Student: The target is a Thoeris anti-defense Tad2 family protein from Lactobacillus. Its sequence is: MDKDMGINQAAKKAFQKDCYIQRKSKKDSDIVFYPTNSPSHIEIWSMKKEKMIMPNWNPKLDDLVATDWQLIKKESDPIKRVLSKIIN

The starting binder is a nanobody: EVQLVESGGGLVQTGDSLRLSCAASGSINISLRVAWFRQAPGKQRELVARVSDDDSTKYADFAKVRFTISRDTAKQTVYLQMSSLRPEDTAVYYCAVFRIRGHYWGQGTQVTVSS

In silico complex, binder last:
């Protein structure tokens, strides 16, 4: 996807689509960001561990002005976790 | 703040059809991951049908032919069309929306199918 996206557009779309954001320049990083409209603000997540590392991400200026943000979907399906709990 | 409300249940006879609706209020986005579940008394809640965020669908074996899940994003409503109903379909039917940070259930709507 060759679409240029600033953080405002990326965060809004990710909140609506329930997914993460990441800079394309950081595509090999395990770290992704999960936008919320809550006191946790934007959360820092590990993709490999599938868990929040820290709330309240404090972005650098470079992040705020970047245009290489992309949406990142969670690797495991959230429905499958709920299905396994209900079945068990 | 955020609610899912099922409707359309009732008492029907074997062979009848029903359409269940699930209205989302607040900021719930039903274009995400939605599903219908059902629970008969004394049994575990079980999946009936689901729609993923890429619009792909999946059905339990008992529902494959007789039931259809759909959604209308303009109305923020999810549907379950049920046909050829049988007494074993008697249950409380729940809709659900799934997020990375949790999930939402409605209160359920009772479907009772008499023989």
């Amino acid at each position: 996807m060759d679409k240029d996206m600033g953080i405002n557009q990326a965060a809004k779309k990710a909140f609506q689509k329930d997914c993460y954001i990441q800079r394309k320049s950081k595509k090999d990083s395990d770290i992704v960001f999960y936008p919320t409209n809550s006191p946790s603000h934007i959360e820092i997540w590990s993709m490999k561990k599938e868990k929040m590392i820290m709330p309240n991400w404090n972005p650098k200026l470079d992040d705020l002005v970047a245009t290489d943000w992309q949406l990142i979907k969670k690797e495991s399906d959230p429905i499958k976790r709920v299905l396994s709990k209900i079945i068990n | 703040e955020v609610q899912l409300v099922e409707s359309g249940g009732g008492l029907v006879q074997t062979g009848d059809s029903l359409r269940l609706s699930c209205a989302a209020s607040g900021s719930i986005n039903i274009s995400l991951r939605v599903a219908w579940f059902r629970q008969a008394p004394g049994k575990q809640r079980e999946l009936v049908a689901r729609v993923s965020d890429d619009d792909s669908t999946k059905y339990a074996d008992f529902a494959k032919v007789r039931f259809t899940i759909s959604r209308d994003t303009a109305k923020q409503t999810v549907y379950l069309q049920m046909s050829s109903l049988r007494p074993e379909d008697t249950a409380v039917y729940y809709c659900a929306v799934f997020r990375i940070r949790g999930h939402y259930w409605g209160q359920g709507t009772q479907v009772t199918v008499s023989s």

Where is the site?

Tutor: It spans the target's helical stretch from P78 to I87 and a patch around D18, Y20, Y34 and W45, with loop residues K73 to E75. All structures and binding outcomes here are computed rather than measured. Mutations are always in the nanobody, which is numbered sequentially.

Student: Is the L32H/D53S/R99K variant a poorer binder than the starting template?

Tutor: Yes, it is predicted to be far poorer. In the template, L32 lies against target K17 and D18, R99 also meets D18, and D53 grazes target K73. The variant has no reliable pose, so the cause is unclear.

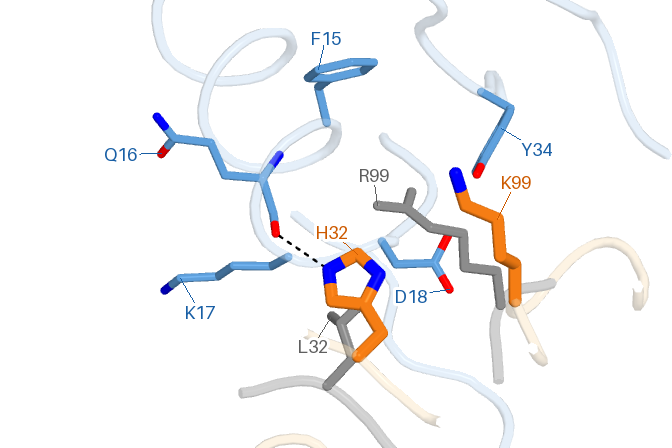
L32H/R99K near target K17 and D18, with old side chains gray, new ones orange and target residues blue. Throughout, dashed lines are the polar contacts of just the one model drawn; only those that persist from model to model count as bonds in the text.

Student: Is binding preserved in D53E/F98W/I100Y?

Tutor: No, predicted binding is greatly reduced, with no convincing placement. In CDR3, the template's I100 nestles among target D18, Y20, Y34, W45 and K74, while F98 covers target I79 and V82. Larger aromatics may crowd these spots.

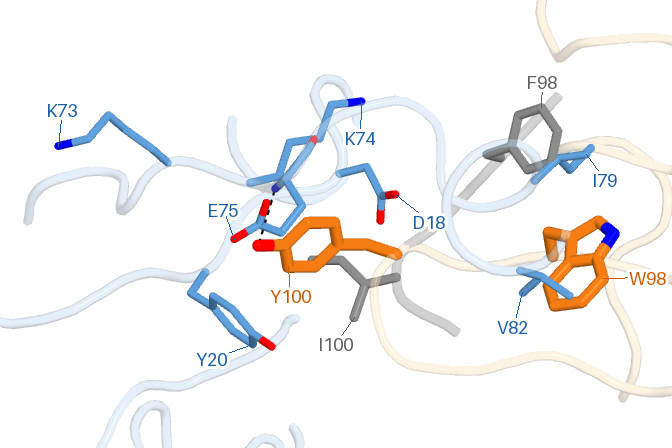
F98W/I100Y with target D18, Y20, I79 and V82.

Student: How would R50D/F98Y change engagement with the target?

Tutor: It weakens predicted engagement and leaves the pose uncertain. The template's R50 forms a salt bridge with target D77, which aspartate could repel. F98Y also adds a hydroxyl near the target's nonpolar I79 and V82. Either might matter.

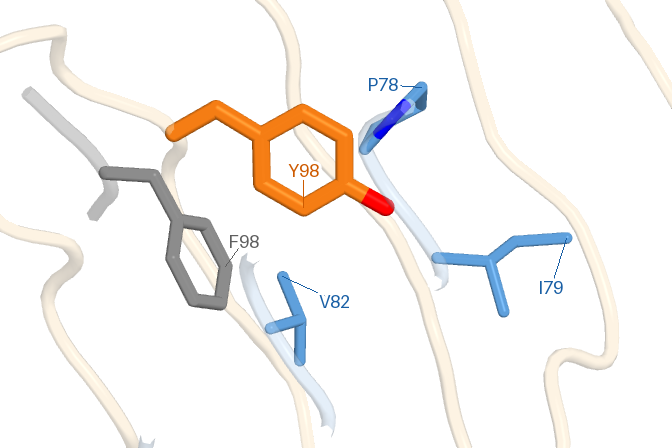
F98Y beside target P78, I79 and V82.

Student: Does R33M/F98I/R101K reduce affinity?

Tutor: No, predicted affinity increases, and this becomes the template. M33 gives up the salt bridge to target D18 but still touches P78. I98 keeps target V82 and releases I79, while K101 retains arginine's contacts with target Y34, W45 and E43.

Elsewhere, framework F37 and L47 shift onto target I79, the binder's R99 gains a backbone hydrogen bond to target R81, and R50 loses its salt bridge. Smaller side chains may let the helix settle differently, though no single mutation can be credited.

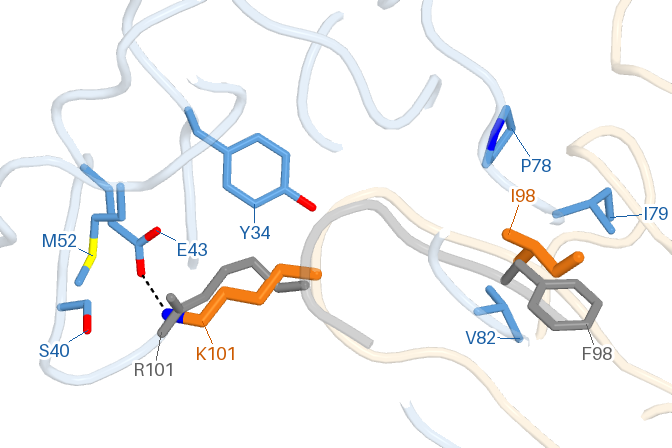
F98I/R101K with target Y34, E43, I79 and V82.

Student: Should L32F/R50K/I100R/K101S be considered a downgrade from the template?

Tutor: Yes, a large predicted downgrade, without a dependable pose. I100R puts a charge where isoleucine meets the target's aromatic rings, and K101S removes the partner of target E43. The mutations facing target K17 and I79 could also contribute.

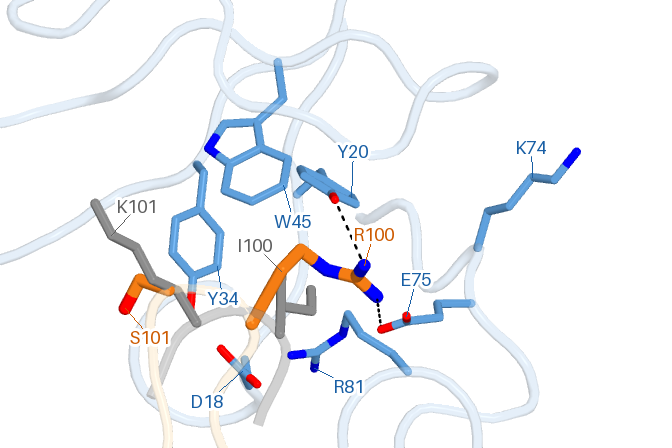
I100R/K101S among target D18, Y20, Y34 and W45.

Student: Is R50H/K101V a poorer binder than the template?

Tutor: Yes, it is modelled as poorer. H50 still contacts target I79. V101 keeps target Y34 and W45 and adds Y20, but loses the E43 salt bridge. Among other shifts, CDR1 loses N29's hydrogen bond to target Q16 and L32's contact with target K17, which may add to the cost.

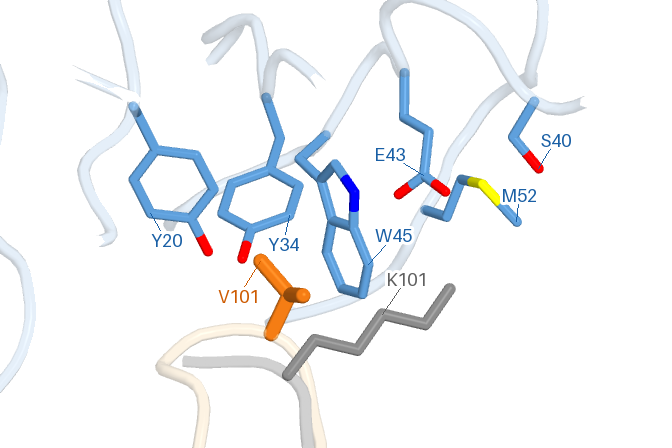
K101V near target Y20, Y34, E43 and W45.

Student: Is binding preserved in R50S/K101G?

Tutor: Preserved and improved, in the prediction, so this is the new template. S50 now only brushes target I79. G101 gives up lysine's packing and its bridge to target E43, and instead makes a backbone hydrogen bond to target Y34. That bridge therefore seems dispensable. Glycine's flexibility may let the backbone approach, although R50S could share the credit.

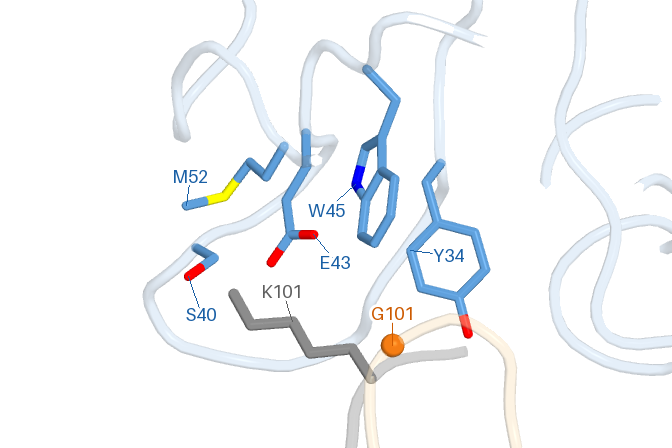
K101G near target Y34, E43 and W45.

Student: How would N29S/K58E/I100L/H103V change engagement?

Tutor: It strengthens predicted engagement, and all four mutations carry forward. L100 keeps the backbone hydrogen bond to target D18 and trades W45 for C19 and K73, perhaps because leucine branches farther from the backbone. V103 leaves target K85 but stays on V82, a nonpolar match. S29 loses the hydrogen bond to target Q16, and E58 newly skims I79. The binder's M33 also gains target I79, while F37 moves to target V82. The individual effects can't be separated.

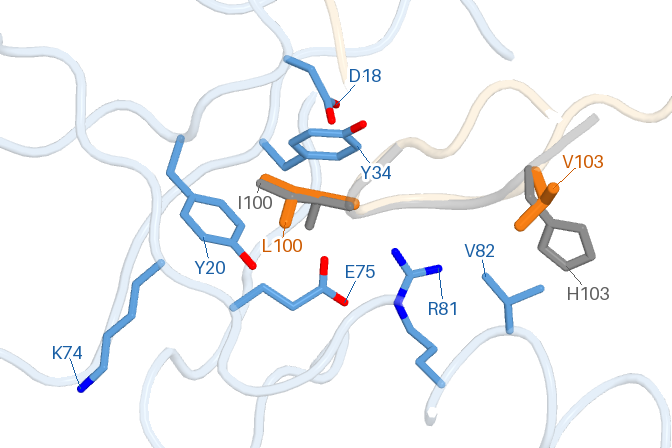
I100L/H103V with target D18, Y20, Y34 and V82.

Student: Does D53Y/I98W reduce affinity?

Tutor: Yes, predicted affinity falls sharply, and no clear pose emerges. In this template D53 forms a salt bridge with target K73, which tyrosine cannot replace. Tryptophan may also be too bulky where I98 meets target V82.

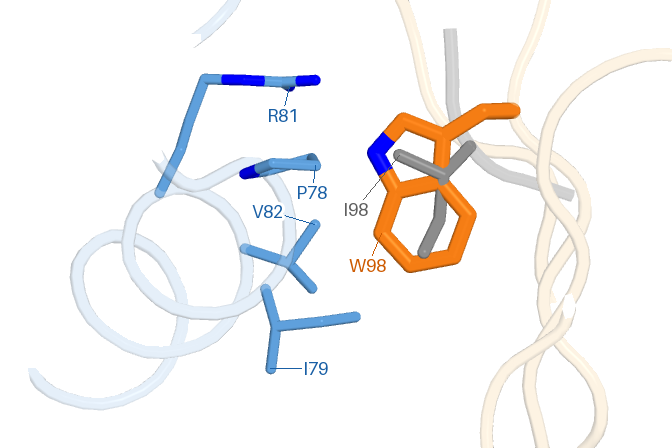
I98W overlaid on the template's pose, near target I79 and V82.

Student: Would R99Y/L100F/G101P/V103S count as a downgrade?

Tutor: Yes, a severe one in the prediction, with no trustworthy pose. The backbones of R99, L100 and G101 hydrogen-bond to target R81, D18 and Y34, respectively. Proline is rigid and lacks an amide hydrogen, so it might disrupt that arrangement. Serine also offers target V82 less nonpolar surface.

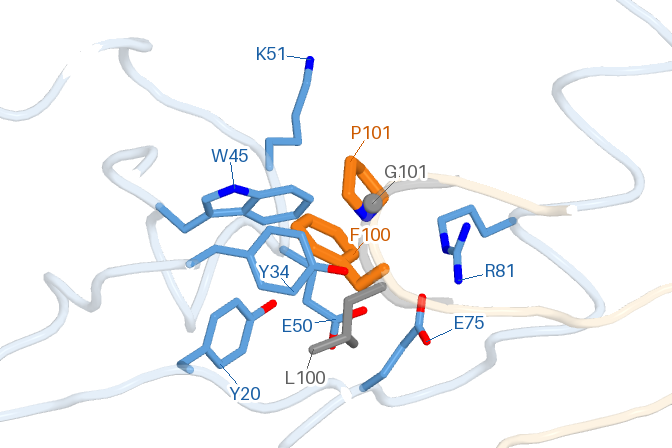
L100F/G101P overlaid on the template's pose, near target Y20, Y34 and W45.

Student: Is L32H/G101F/V103F a poorer binder?

Tutor: Yes, it is expected to be much poorer. Rings replace leucine at target K17, glycine at Y34 and valine at V82. Crowding is plausible, but the new contacts can't be established.

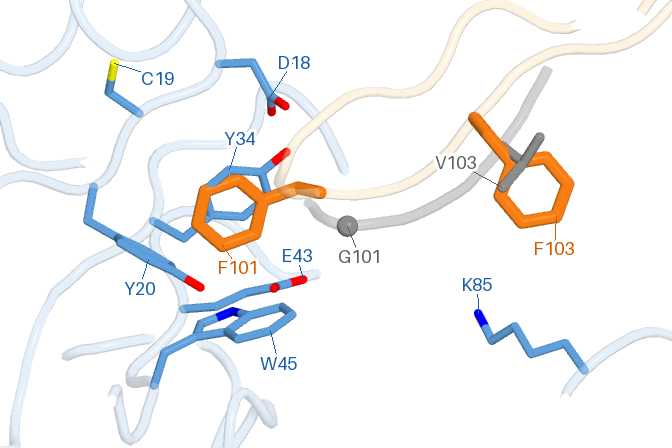
G101F/V103F overlaid on the template's pose, near target Y34, W45 and K85.

Student: Is binding preserved in S50L/I98V/G102D?

Tutor: No, computed binding drops steeply, and the pose is unresolved. I98V shortens a side chain resting on target V82. S50 and G102 only graze target I79 and R81, so their contacts explain little, though losing glycine might restrict the loop.

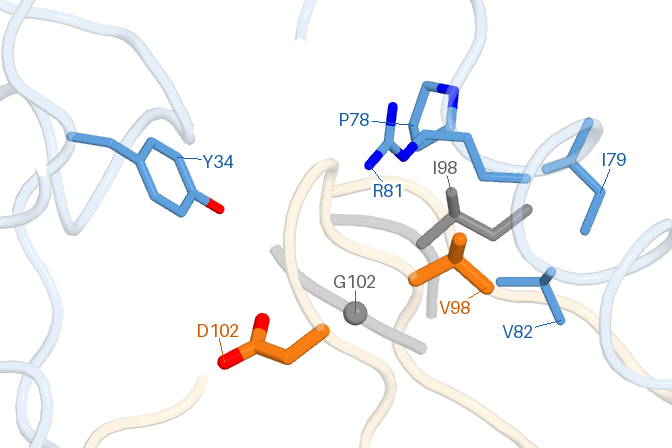
I98V/G102D beside target I79, R81 and V82.

Student: How would L32V/D53F/L100R change engagement?

Tutor: It greatly weakens predicted engagement, leaving no credible placement. D53F removes the charge paired with target K73, and L32V shortens the side chain at target K17. L100R brings a positive charge near target K73 and the tyrosines, probably a poor substitute for leucine.

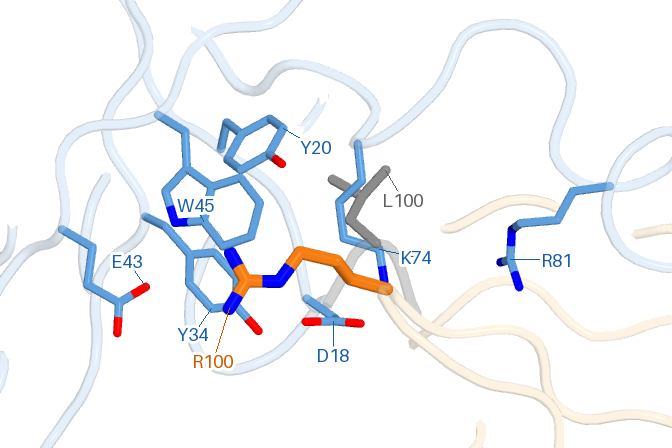
L100R among target D18, Y20, Y34 and W45.

Student: Does I98F/L100I reduce affinity?

Tutor: Yes, modelled affinity decreases a great deal, with no reliable pose. Both mutations restore starting residues, at target V82 and the Y20 and Y34 patch. The contacts don't explain the loss, but the intervening mutations may have changed which shapes fit.

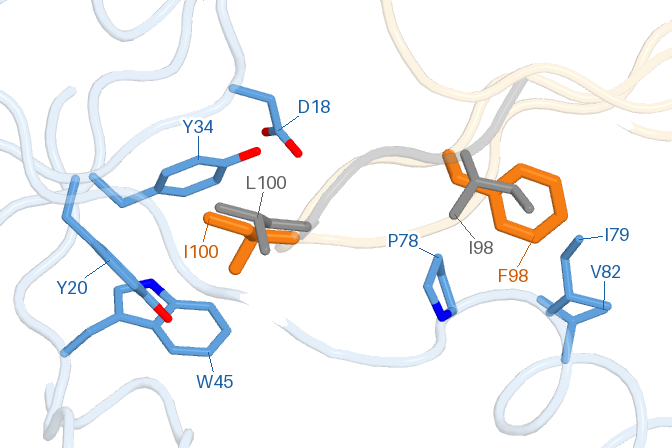
I98F/L100I with target Y20, Y34, I79 and V82.

Student: Should we consider L32E/L100Y/G102K a downgrade?

Tutor: Yes, a major predicted downgrade, and its placement is uncertain. Tyrosine may overfill leucine's space by target Y20 and Y34, and lysine could be repelled by target R81. Any attraction between E32 and target K17 apparently doesn't compensate.

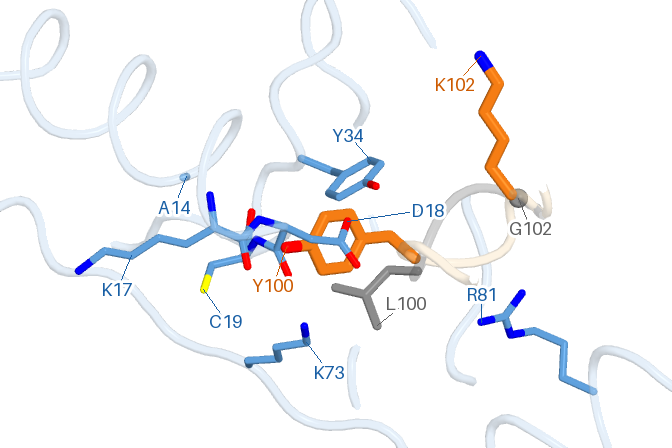
L100Y/G102K overlaid on the template's pose, near target D18, Y34 and R81.

Student: Is L32P/I98E/L100I/G101L a poorer binder than the template?

Tutor: Yes, far poorer by prediction, with no settled pose. I98E puts a charge where isoleucine touches nonpolar target V82. L100I and G101L alter the segment bonded to target D18 and Y34, and proline may distort CDR1 near target K17. Any of these could be responsible.

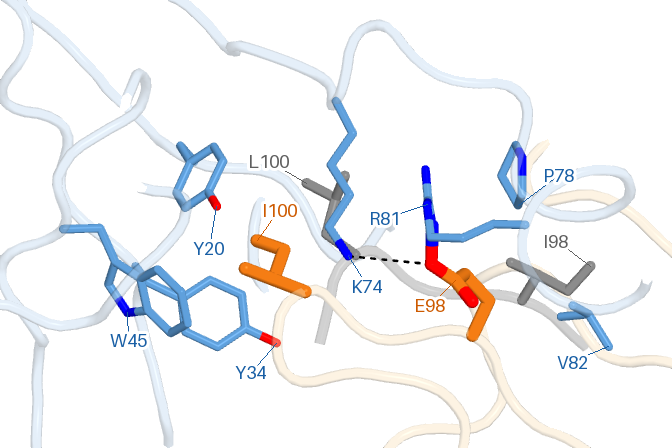
I98E/L100I with target Y20, Y34 and V82.

Student: Which design is best overall?

Tutor: The one carrying N29S/R33M/R50S/K58E/F98I/I100L/R101G/H103V. It is predicted to bind far better than the start, with moderate confidence in its interface. Its sequence is: EVQLVESGGGLVQTGDSLRLSCAASGSISISLMVAWFRQAPGKQRELVASVSDDDSTEYADFAKVRFTISRDTAKQTVYLQMSSLRPEDTAVYYCAVIRLGGVYWGQGTQVTVSS

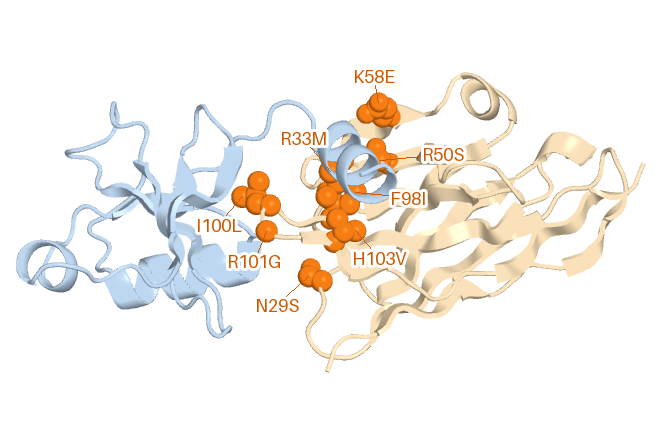
The final complex, with the target pale blue, the binder pale orange and side chains that differ from the start as orange spheres.

Student: What does this target want from a binder?

Tutor: The predictions favor a CDR3 whose backbone at 99 to 101 hydrogen-bonds to target R81, D18 and Y34, with leucine at 100 against the tyrosines and glycine at 101. They favor nonpolar cover for the target's P78 to I86 stretch, supplied by M33, I98, V103 and framework F37, L47 and W105. Around that core, the binder's L32 rests on target K17, D53 pairs with target K73, and a small serine suffices at 50.

They disfavor combinations with aromatics or arginine at 100, with aromatics or glutamate replacing I98, with bulk or proline replacing G101, or with charges at 102. Every variant altering L32 or D53 also fares worse. Because the mutations come in groups, these preferences are inferences and may depend on the template.